# Fitting a minibinder to a MazF-like toxin

The surface covered by this binder runs from an exposed strand of the target, with its adjoining loop, across to a helix near the C-terminus. It mixes hydrophobic side chains with charged ones. The target is a PemK-like, MazF-like toxin of a type II toxin-antitoxin system from Salimicrobium, and the binder is a 76-residue miniprotein.

Target sequence: MQVGHLYELLFPYEEKQGGSRRPVFILAVNTEQHNALGLKITHSGPTYNHPYRYRVQDWSHANLDEGSHIQYDRYKRYDNQTLRSRGVLSERDYREIARLFTRYHLL

Starting binder: MSIIRVTITIEVDDGHVTVTVTVDAERPLDDDARRLVLRFVLFFYRWALEDARARLRRSRRGGSQRFKFRFEVAIV

A model of the two together, with the target as the first chain:
Amino acid sequence: MQVGHLYELLFPYEEKQGGSRRPVFILAVNTEQHNALGLKITHSGPTYNHPYRYRVQDWSHANLDEGSHIQYDRYKRYDNQTLRSRGVLSERDYREIARLFTRYHLL
Amino acid sequence: MSIIRVTITIEVDDGHVTVTVTVDAERPLDDDARRLVLRFVLFFYRWALEDARARLRRSRRGGSQRFKFRFEVAIV
């Protein structure tokens, strides 16, 4: 898996067993331990109860639909897999989601 | 999109812990990019310490142990 790329992966549900297969954005890769840090992509925008969603600006560049959002308050560590990339974020979208992610998870 | 590599090495020798952090960038970073990289370094540092601590508990070995972590992120 490559930094900045999107893959179809299982992402767990918050409040029930199981998960759904969906686009997952790879923010970082751990090359020594062969795993990656993934953030879920959803069509649900921010709400009062779920405010931590970033609207992808260059969605066409990333092979996403308009209205795609990255949820940055949650993440999953994925074992590295040989998967086909389904897209890559633009540089400005990567920079902004990286900023939001690190701000949320450090304090 | 340029790749930044953060290498964290944790060496444990009879209870003495040394942490070395190296950041390799393909091009010079402006102030905003440097701030972002520092935040990533702090996030990866916590990750590396958690993993190293877990490995130390499992090993129950004295003497010297070394754990290496290499993280890649993209920064503009």
């Amino acid at each position: 898996m490559q930094v900045g790329h999107l893959y179809e992966l299982l992402f767990p549900y918050e409040e029930k067993q199981g998960g759904s297969r969906r686009p997952v954005f790879i923010l970082a890769v751990n090359t020594e331990q062969h795993n990656a840090l993934g953030l879920k992509i959803t069509h649900s925008g921010p709400t009062y109860n779920h405010p931590y969603r970033y609207r992808v600006q260059d969605w066409s560049h990333a092979n996403l639909d308009e209205g795609s959002h990255i949820q940055y308050d949650r993440y999953k560590r994925y074992d590295n897999q040989t998967l086909r990339s389904r897209g890559v974020l633009s540089e400005r979208d990567y920079r902004e989601i990286a900023r939001l992610f690190t701000r949320y998870h450090l304090l | 999109m340029s790749i930044i590599r953060v290498t964290i090495t944790i060496e444990v020798d009879d209870g003495h812990v040394t942490v070395t952090v190296t950041v390799d960038a393909e091009r010079p970073l402006d102030d905003d990019a440097r701030r972002l990289v520092l935040r990533f370094v702090l996030f990866f540092y916590r990750w590396a310490l958690e993993d190293a601590r877990a490995r130390l508990r499992r090993s129950r070995r004295g003497g010297s142990q070394r754990f290496k972590f290499r993280f890649e992120v993209a920064i503009v």

The structures and binding effects described here may be plausible, but all are computed and none is measured.

At the start, the binder's first helix lies against target Leu27, Leu37 and the stretch from Ala98 to Leu106. Its third strand runs alongside target Ala28 to Gln33, and both its ends reach target Glu91. Each step makes replacements in the incumbent, the best binder so far, and is judged against it.

## Step 1: Arg46 to Glu, Phe71 to Ile

Computed binding goes down sharply. Arg46 donates a hydrogen bond to the backbone of target His105, while glutamate, an acceptor, finds no lasting partner. Ile71 still meets target Asn30, but binder Lys68 loses its backbone hydrogen bond to target Gln33. Either replacement could be responsible, and the starting design stays the incumbent.

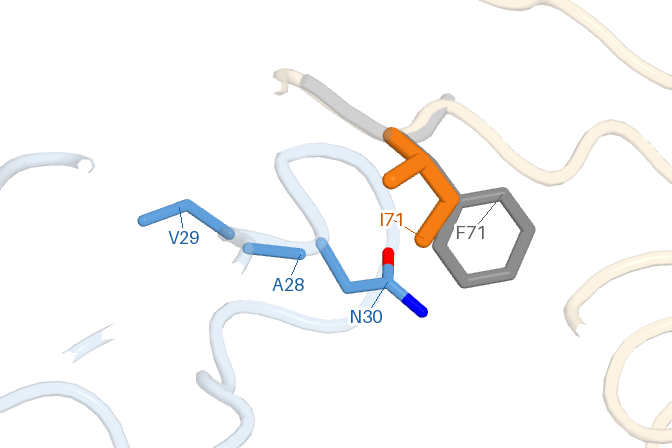
Phe71 to Ile beside target Ala28, Val29 and Asn30, with the old side chain gray, the new one orange and the target blue. These views use one predicted model apiece and draw its polar contacts as dashes; the description keeps to bonds found in a majority of the models.

## Step 2: Leu36 to Phe, Arg70 to Lys

This pair is strongly disfavored by the calculation and is dropped. Phe36 rests on target Ala98 as leucine does, and Lys70 keeps the backbone bonds to target Thr31 while reaching Glu32. Binder Val73, however, leaves target Ala28. A bulky ring against the target helix may shift the fit, though the contacts do not settle this.

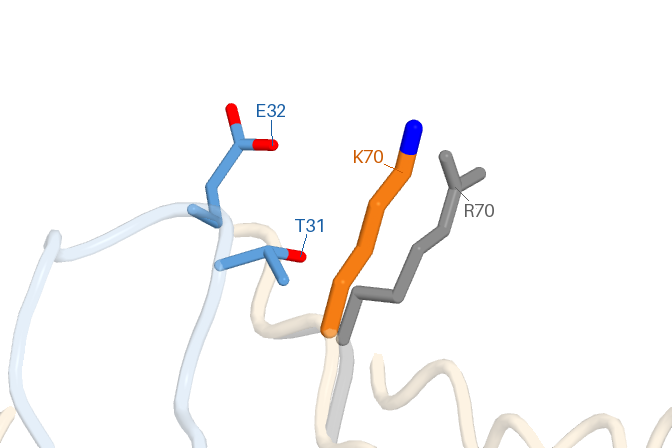
Arg70 to Lys beside target Thr31 and Glu32.

## Step 3: Trp47 to Leu, Ala74 to Pro

The variant underperforms in silico, so the incumbent stands. Trp47 spans target Leu37 and Arg77, whereas the smaller leucine only grazes Leu37 and Tyr75. Pro74 touches target Val3 and Tyr94 but loses the backbone hydrogen bond to Tyr94, perhaps because proline has no amide hydrogen. Either loss could matter.

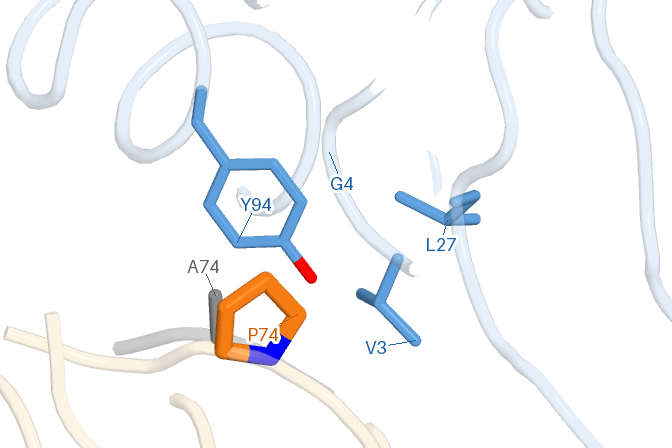
Ala74 to Pro near target Val3, Leu27 and Tyr94.

## Step 4: Asp32 to Arg, Val73 to Ile

Computed binding holds about level, and neither replacement is kept. Asp32 only brushes target Arg95, so reversing its charge disturbs little. Ile73 takes over valine's contact with target Ala28, a similar branched side chain doing the same job.

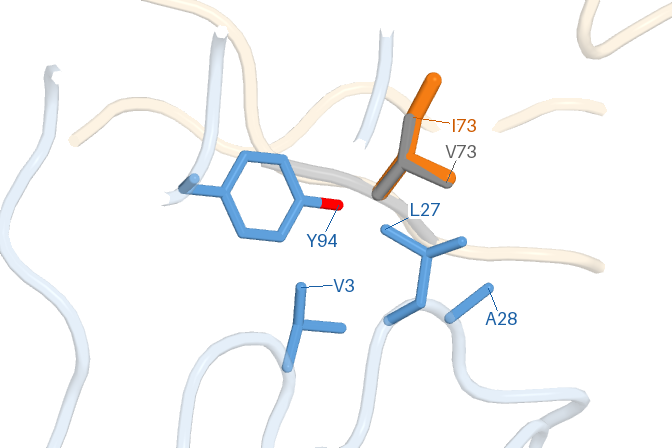
Val73 to Ile near target Leu27, Ala28 and Tyr94.

## Step 5: Phe40 to Leu, Arg70 to Val

The calculation has no real preference, and the incumbent remains. In the helix, Leu40 keeps target Thr102 but lets go of Leu27 and Ala98. A new salt bridge between binder Asp30 and target Arg95 may compensate. Val70 preserves the bonds to target Thr31, which use the backbone and so need no arginine.

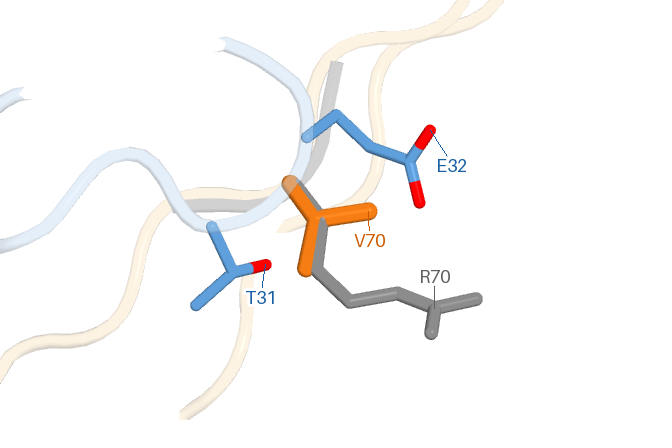
Arg70 to Val beside target Thr31 and Glu32.

## Step 6: Met1 to Leu, Arg39 to Val

These replacements are predicted to impair binding severely and are discarded. Leu1 touches target Gly4 and Glu91 but gives up methionine's contact with Tyr94 and its backbone bond to Glu91. Val39 still meets target Thr102 and Leu106, while binder Phe43 slips off target Tyr75. Long, flexible side chains may suit these spots better than shorter, branched ones.

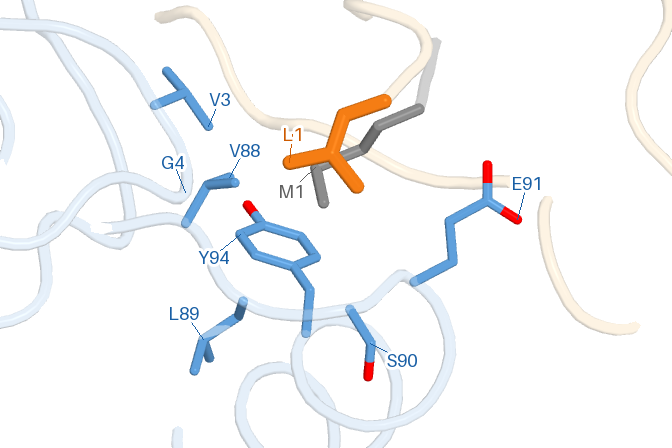
Met1 to Leu near target Gly4, Glu91 and Tyr94.

## Step 7: Phe44 to Met, Glu50 to Ile

The binder is predicted to bind much more weakly, leaving the incumbent in place. Phe44 lays its ring on target Ala28, which methionine hardly reaches. Ile50 loses glutamate's faint contact with target Arg77. The tiny alanine plausibly needs a broad partner to cover it, though this pair cannot isolate that effect.

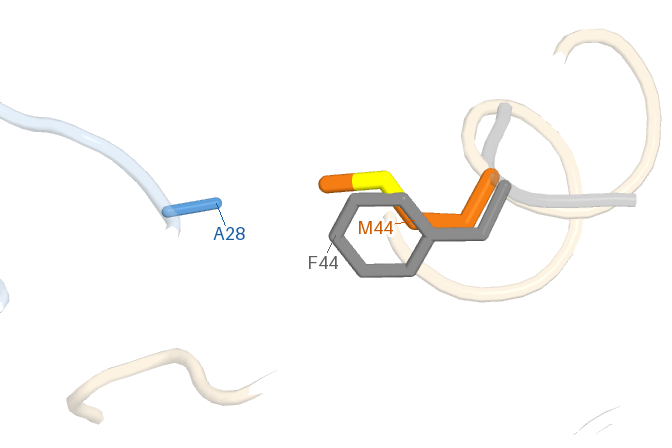
Phe44 to Met beside target Ala28.

## Step 8: Phe43 to Met, Phe71 to Tyr

In silico, this design underperforms by a wide margin and is set aside. Phe43 sits among target Leu37, Tyr75, Phe101 and His105, a largely aromatic site well suited to a ring. Methionine keeps only Phe101 and adds Thr102, while binder Trp47 trades target Arg77 for Tyr75 and Phe101. Tyr71 stays on target Asn30, its hydroxyl gaining no bond to the target.

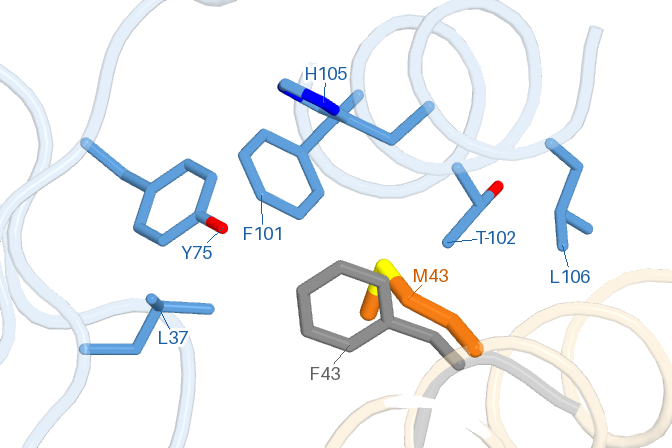
Phe43 to Met among target Leu37, Tyr75, Phe101, Thr102 and His105.

## Step 9: Asp32 to Glu, Arg39 to Phe

Computed binding goes down, and the pair is not adopted. Glu32 skims target Arg99 in place of Arg95, and Phe39 meets target Thr102 and Leu106 just as arginine does. Binder Asp51 even gains a salt bridge to target Arg77. These contacts do not explain the decline.

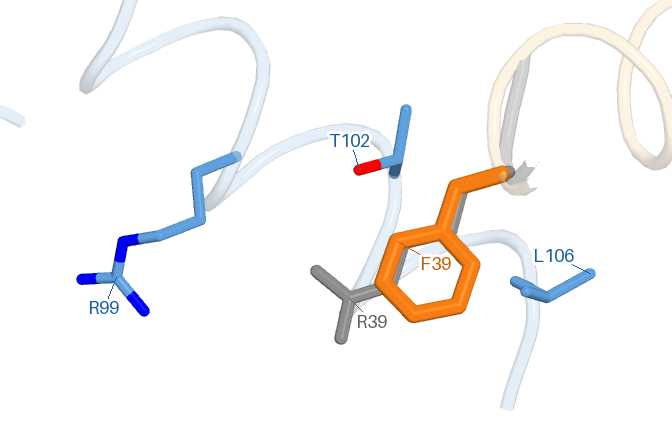
Arg39 to Phe near target Arg99, Thr102 and Leu106.

## Step 10: Phe69 to Asn, Val76 to Ser

The pair is predicted to improve binding and becomes the incumbent. In the strand, Phe69 leans on target Gln33, whereas Asn69 hydrogen-bonds to Asn30. At the C-terminus, Ser76 keeps valine's contact with target Glu91 and adds hydrogen bonds to Glu91 and, through its backbone, Arg95. Binder Arg70 also gains a backbone bond to target Asn30, and the Asp51 salt bridge appears again. Both replacements match polar side chains to polar surroundings, a likely reason for their joint gain.

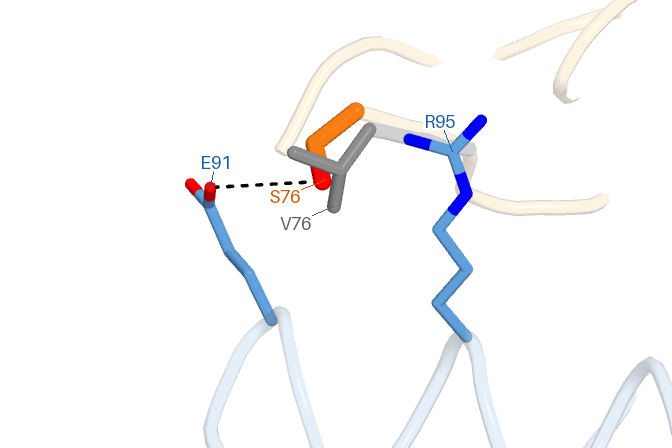
Val76 to Ser beside target Glu91 and Arg95.

## Step 11: Phe71 to Ile, Glu72 to Leu

The calculation strongly disfavors this variant, which is dropped. Leu72 keeps its backbone pairing with target Val29, but its side chain moves from Thr31 to Val3. Ile71 remains on target Asn30. Phe71 to Ile also features in the large loss of step 1, which casts suspicion on it, although the contacts show no clear cause.

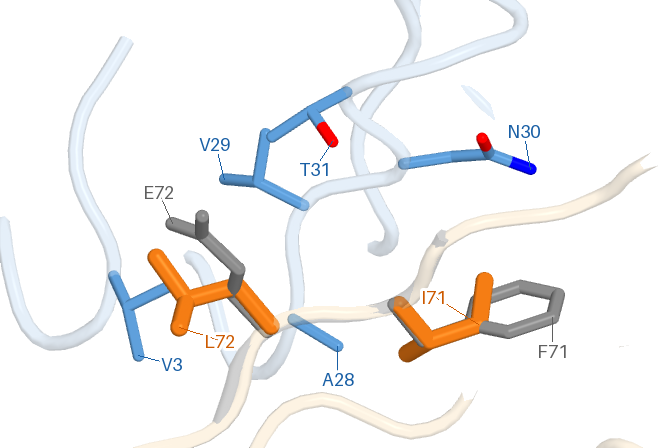
Glu72 to Leu and Phe71 to Ile near target Val3, Val29, Asn30 and Thr31.

## Step 12: Phe40 to Trp, Glu72 to Met

Computed binding falls steeply, so the incumbent is retained. Trp40 holds target Leu27, reaches Phe101 and Leu106 and hydrogen-bonds to Thr102, but leaves Ala98. Binder Leu36 also comes off target Ala98, and binder Met1 off target Glu91 and Tyr94, suggesting that the larger ring displaces its neighbors. Met72 rests on target Val29 and, like leucine, abandons Thr31.

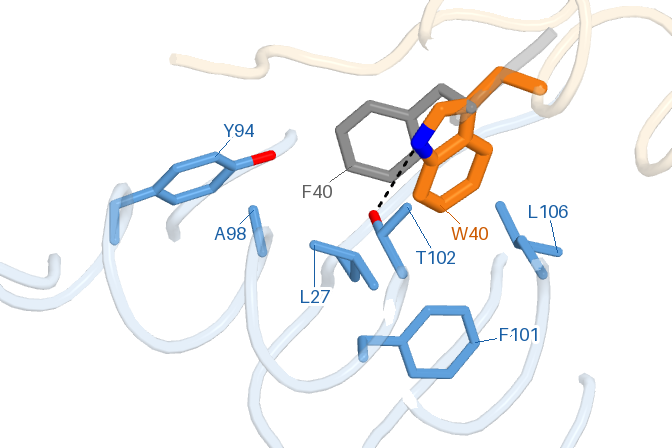
Phe40 to Trp among target Leu27, Ala98, Phe101, Thr102 and Leu106.

## Step 13: Phe43 to Asn, Phe44 to Met

Much weaker binding is predicted, and both phenylalanines stay. Asn43 retains target His105 but loses Tyr75 and Phe101. Met44 leaves target Ala28 and only grazes Leu37. Together with steps 7 and 8, this suggests that the hydrophobic center needs these rings.

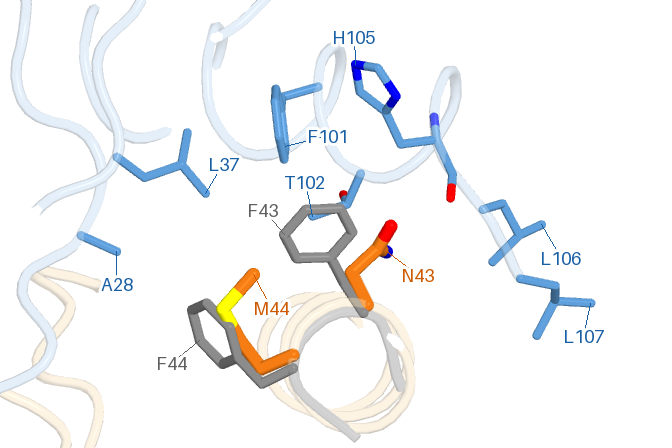
Phe43 to Asn and Phe44 to Met near target Ala28, Leu37, Phe101 and His105.

## Step 14: Trp47 to Glu, Ala74 to Leu

This design outperforms the incumbent in silico and replaces it. Where tryptophan lies against target Leu37 and Arg77, Glu47 forms a salt bridge with Arg77 and a hydrogen bond with Tyr75. Leu74 extends to target Val3 while keeping both the contact and the backbone bond with Tyr94.

Step 3 changes the same positions, but leucine at 47 cannot pair with a charge, and proline at 74 loses the backbone bond. That contrast may explain the opposite outcomes, without showing which position matters more.

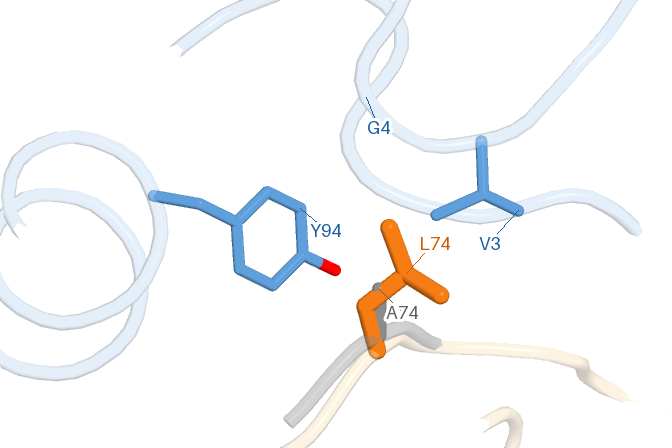
Ala74 to Leu near target Val3, Gly4 and Tyr94.

## Step 15: Leu42 to Arg, Ala54 to Glu

Predicted binding is essentially unchanged, and the incumbent stays. Arg42 touches target Leu106 as leucine does, probably through the hydrocarbon part of its side chain. Position 54, also in the helix, has no persistent target contact either way.

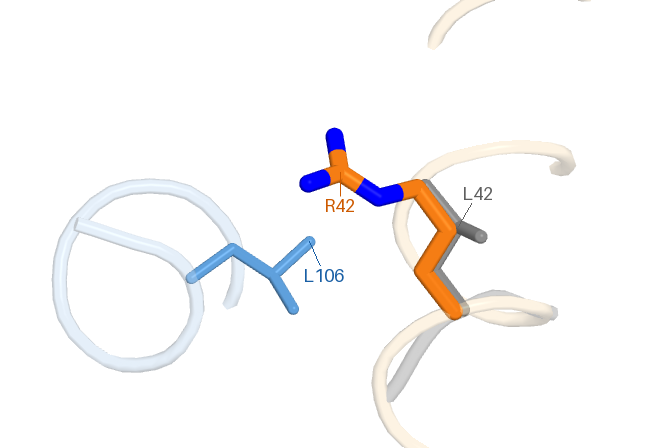
Leu42 to Arg beside target Leu106.

## Step 16: Thr7 to Val, Ala54 to Glu

The variant performs about as well as the incumbent in silico and is not kept. Neither position 7, in the first strand, nor position 54 engages the target before or after, which fits the flat result.

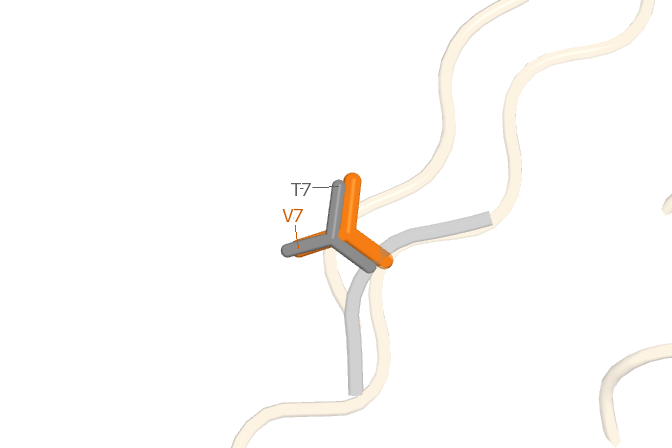
Thr7 to Val, with no target residue close enough to be drawn.

## Step 17: Leu38 to Asp, Leu42 to Arg

Computed binding hardly moves, so nothing is carried forward. Position 38 in the helix makes no lasting target contact as leucine or aspartate. Arg42 again preserves the contact with target Leu106, suggesting that this spot tolerates a long charged side chain.

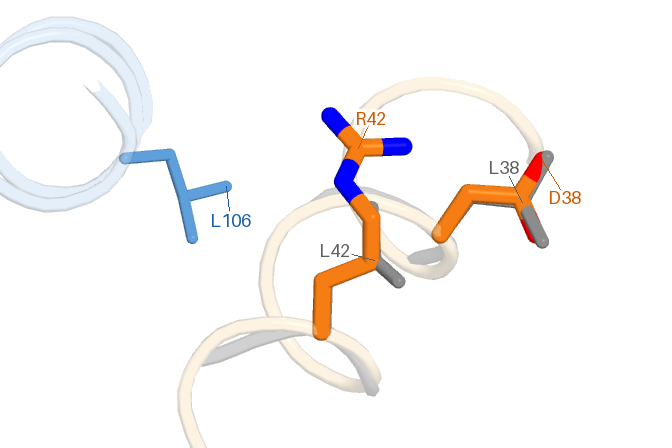
Leu42 to Arg and Leu38 to Asp, shown with target Leu106.

## Step 18: Glu11 to Ala, Glu50 to Arg

The calculation neither favors nor disfavors this pair, and the incumbent holds. Position 11, in the first strand, stays clear of the target. Glu50 has no stable partner in the incumbent, and arginine merely brushes target Tyr75.

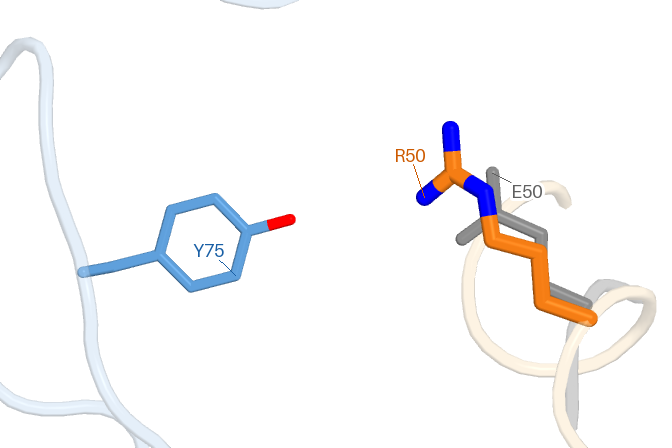
Glu50 to Arg near target Tyr75.

## The resulting binder

The best design is the one from step 14, carrying Trp47 to Glu, Phe69 to Asn, Ala74 to Leu and Val76 to Ser. It is predicted to bind much more tightly than the starting design, and its interface is modelled with confidence.

Final binder: MSIIRVTITIEVDDGHVTVTVTVDAERPLDDDARRLVLRFVLFFYREALEDARARLRRSRRGGSQRFKNRFEVLIS

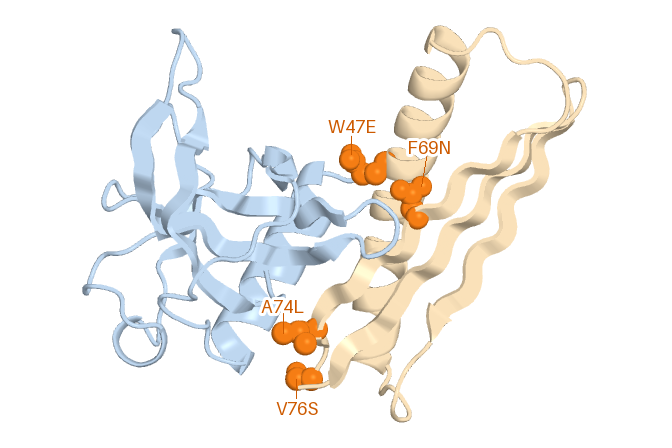
The whole final complex, with the target pale blue, the binder pale orange and the side chains that differ from the start as orange spheres.

## What this target wants

Because the replacements come in pairs, preferences at single positions are inferences. At the center, the predictions favor hydrophobic side chains on the binder's helix: Phe43 among target Leu37, Tyr75, Phe101 and His105, Phe44 over Ala28, and Leu36 and Phe40 against the target helix. Along the binder's strand, they favor backbone bonds from positions 70, 72 and 74 to target Thr31, Val29 and Tyr94, with Phe71 and Glu72 retained and hydrophobic Leu74 reaching target Val3.

Around the rim, they favor polar side chains with specific partners: Glu47 for target Tyr75 and Arg77, Asn69 for Asn30, Ser76 for Glu91, and Arg46 for the His105 backbone. Binder Met1 and Arg39 also look worth keeping, while positions 7, 11, 38, 42 and 54 appear tolerant.

The predictions argue against removing the rings at 43 and 44, enlarging 36 or 40, putting proline at 74, or making 72 hydrophobic.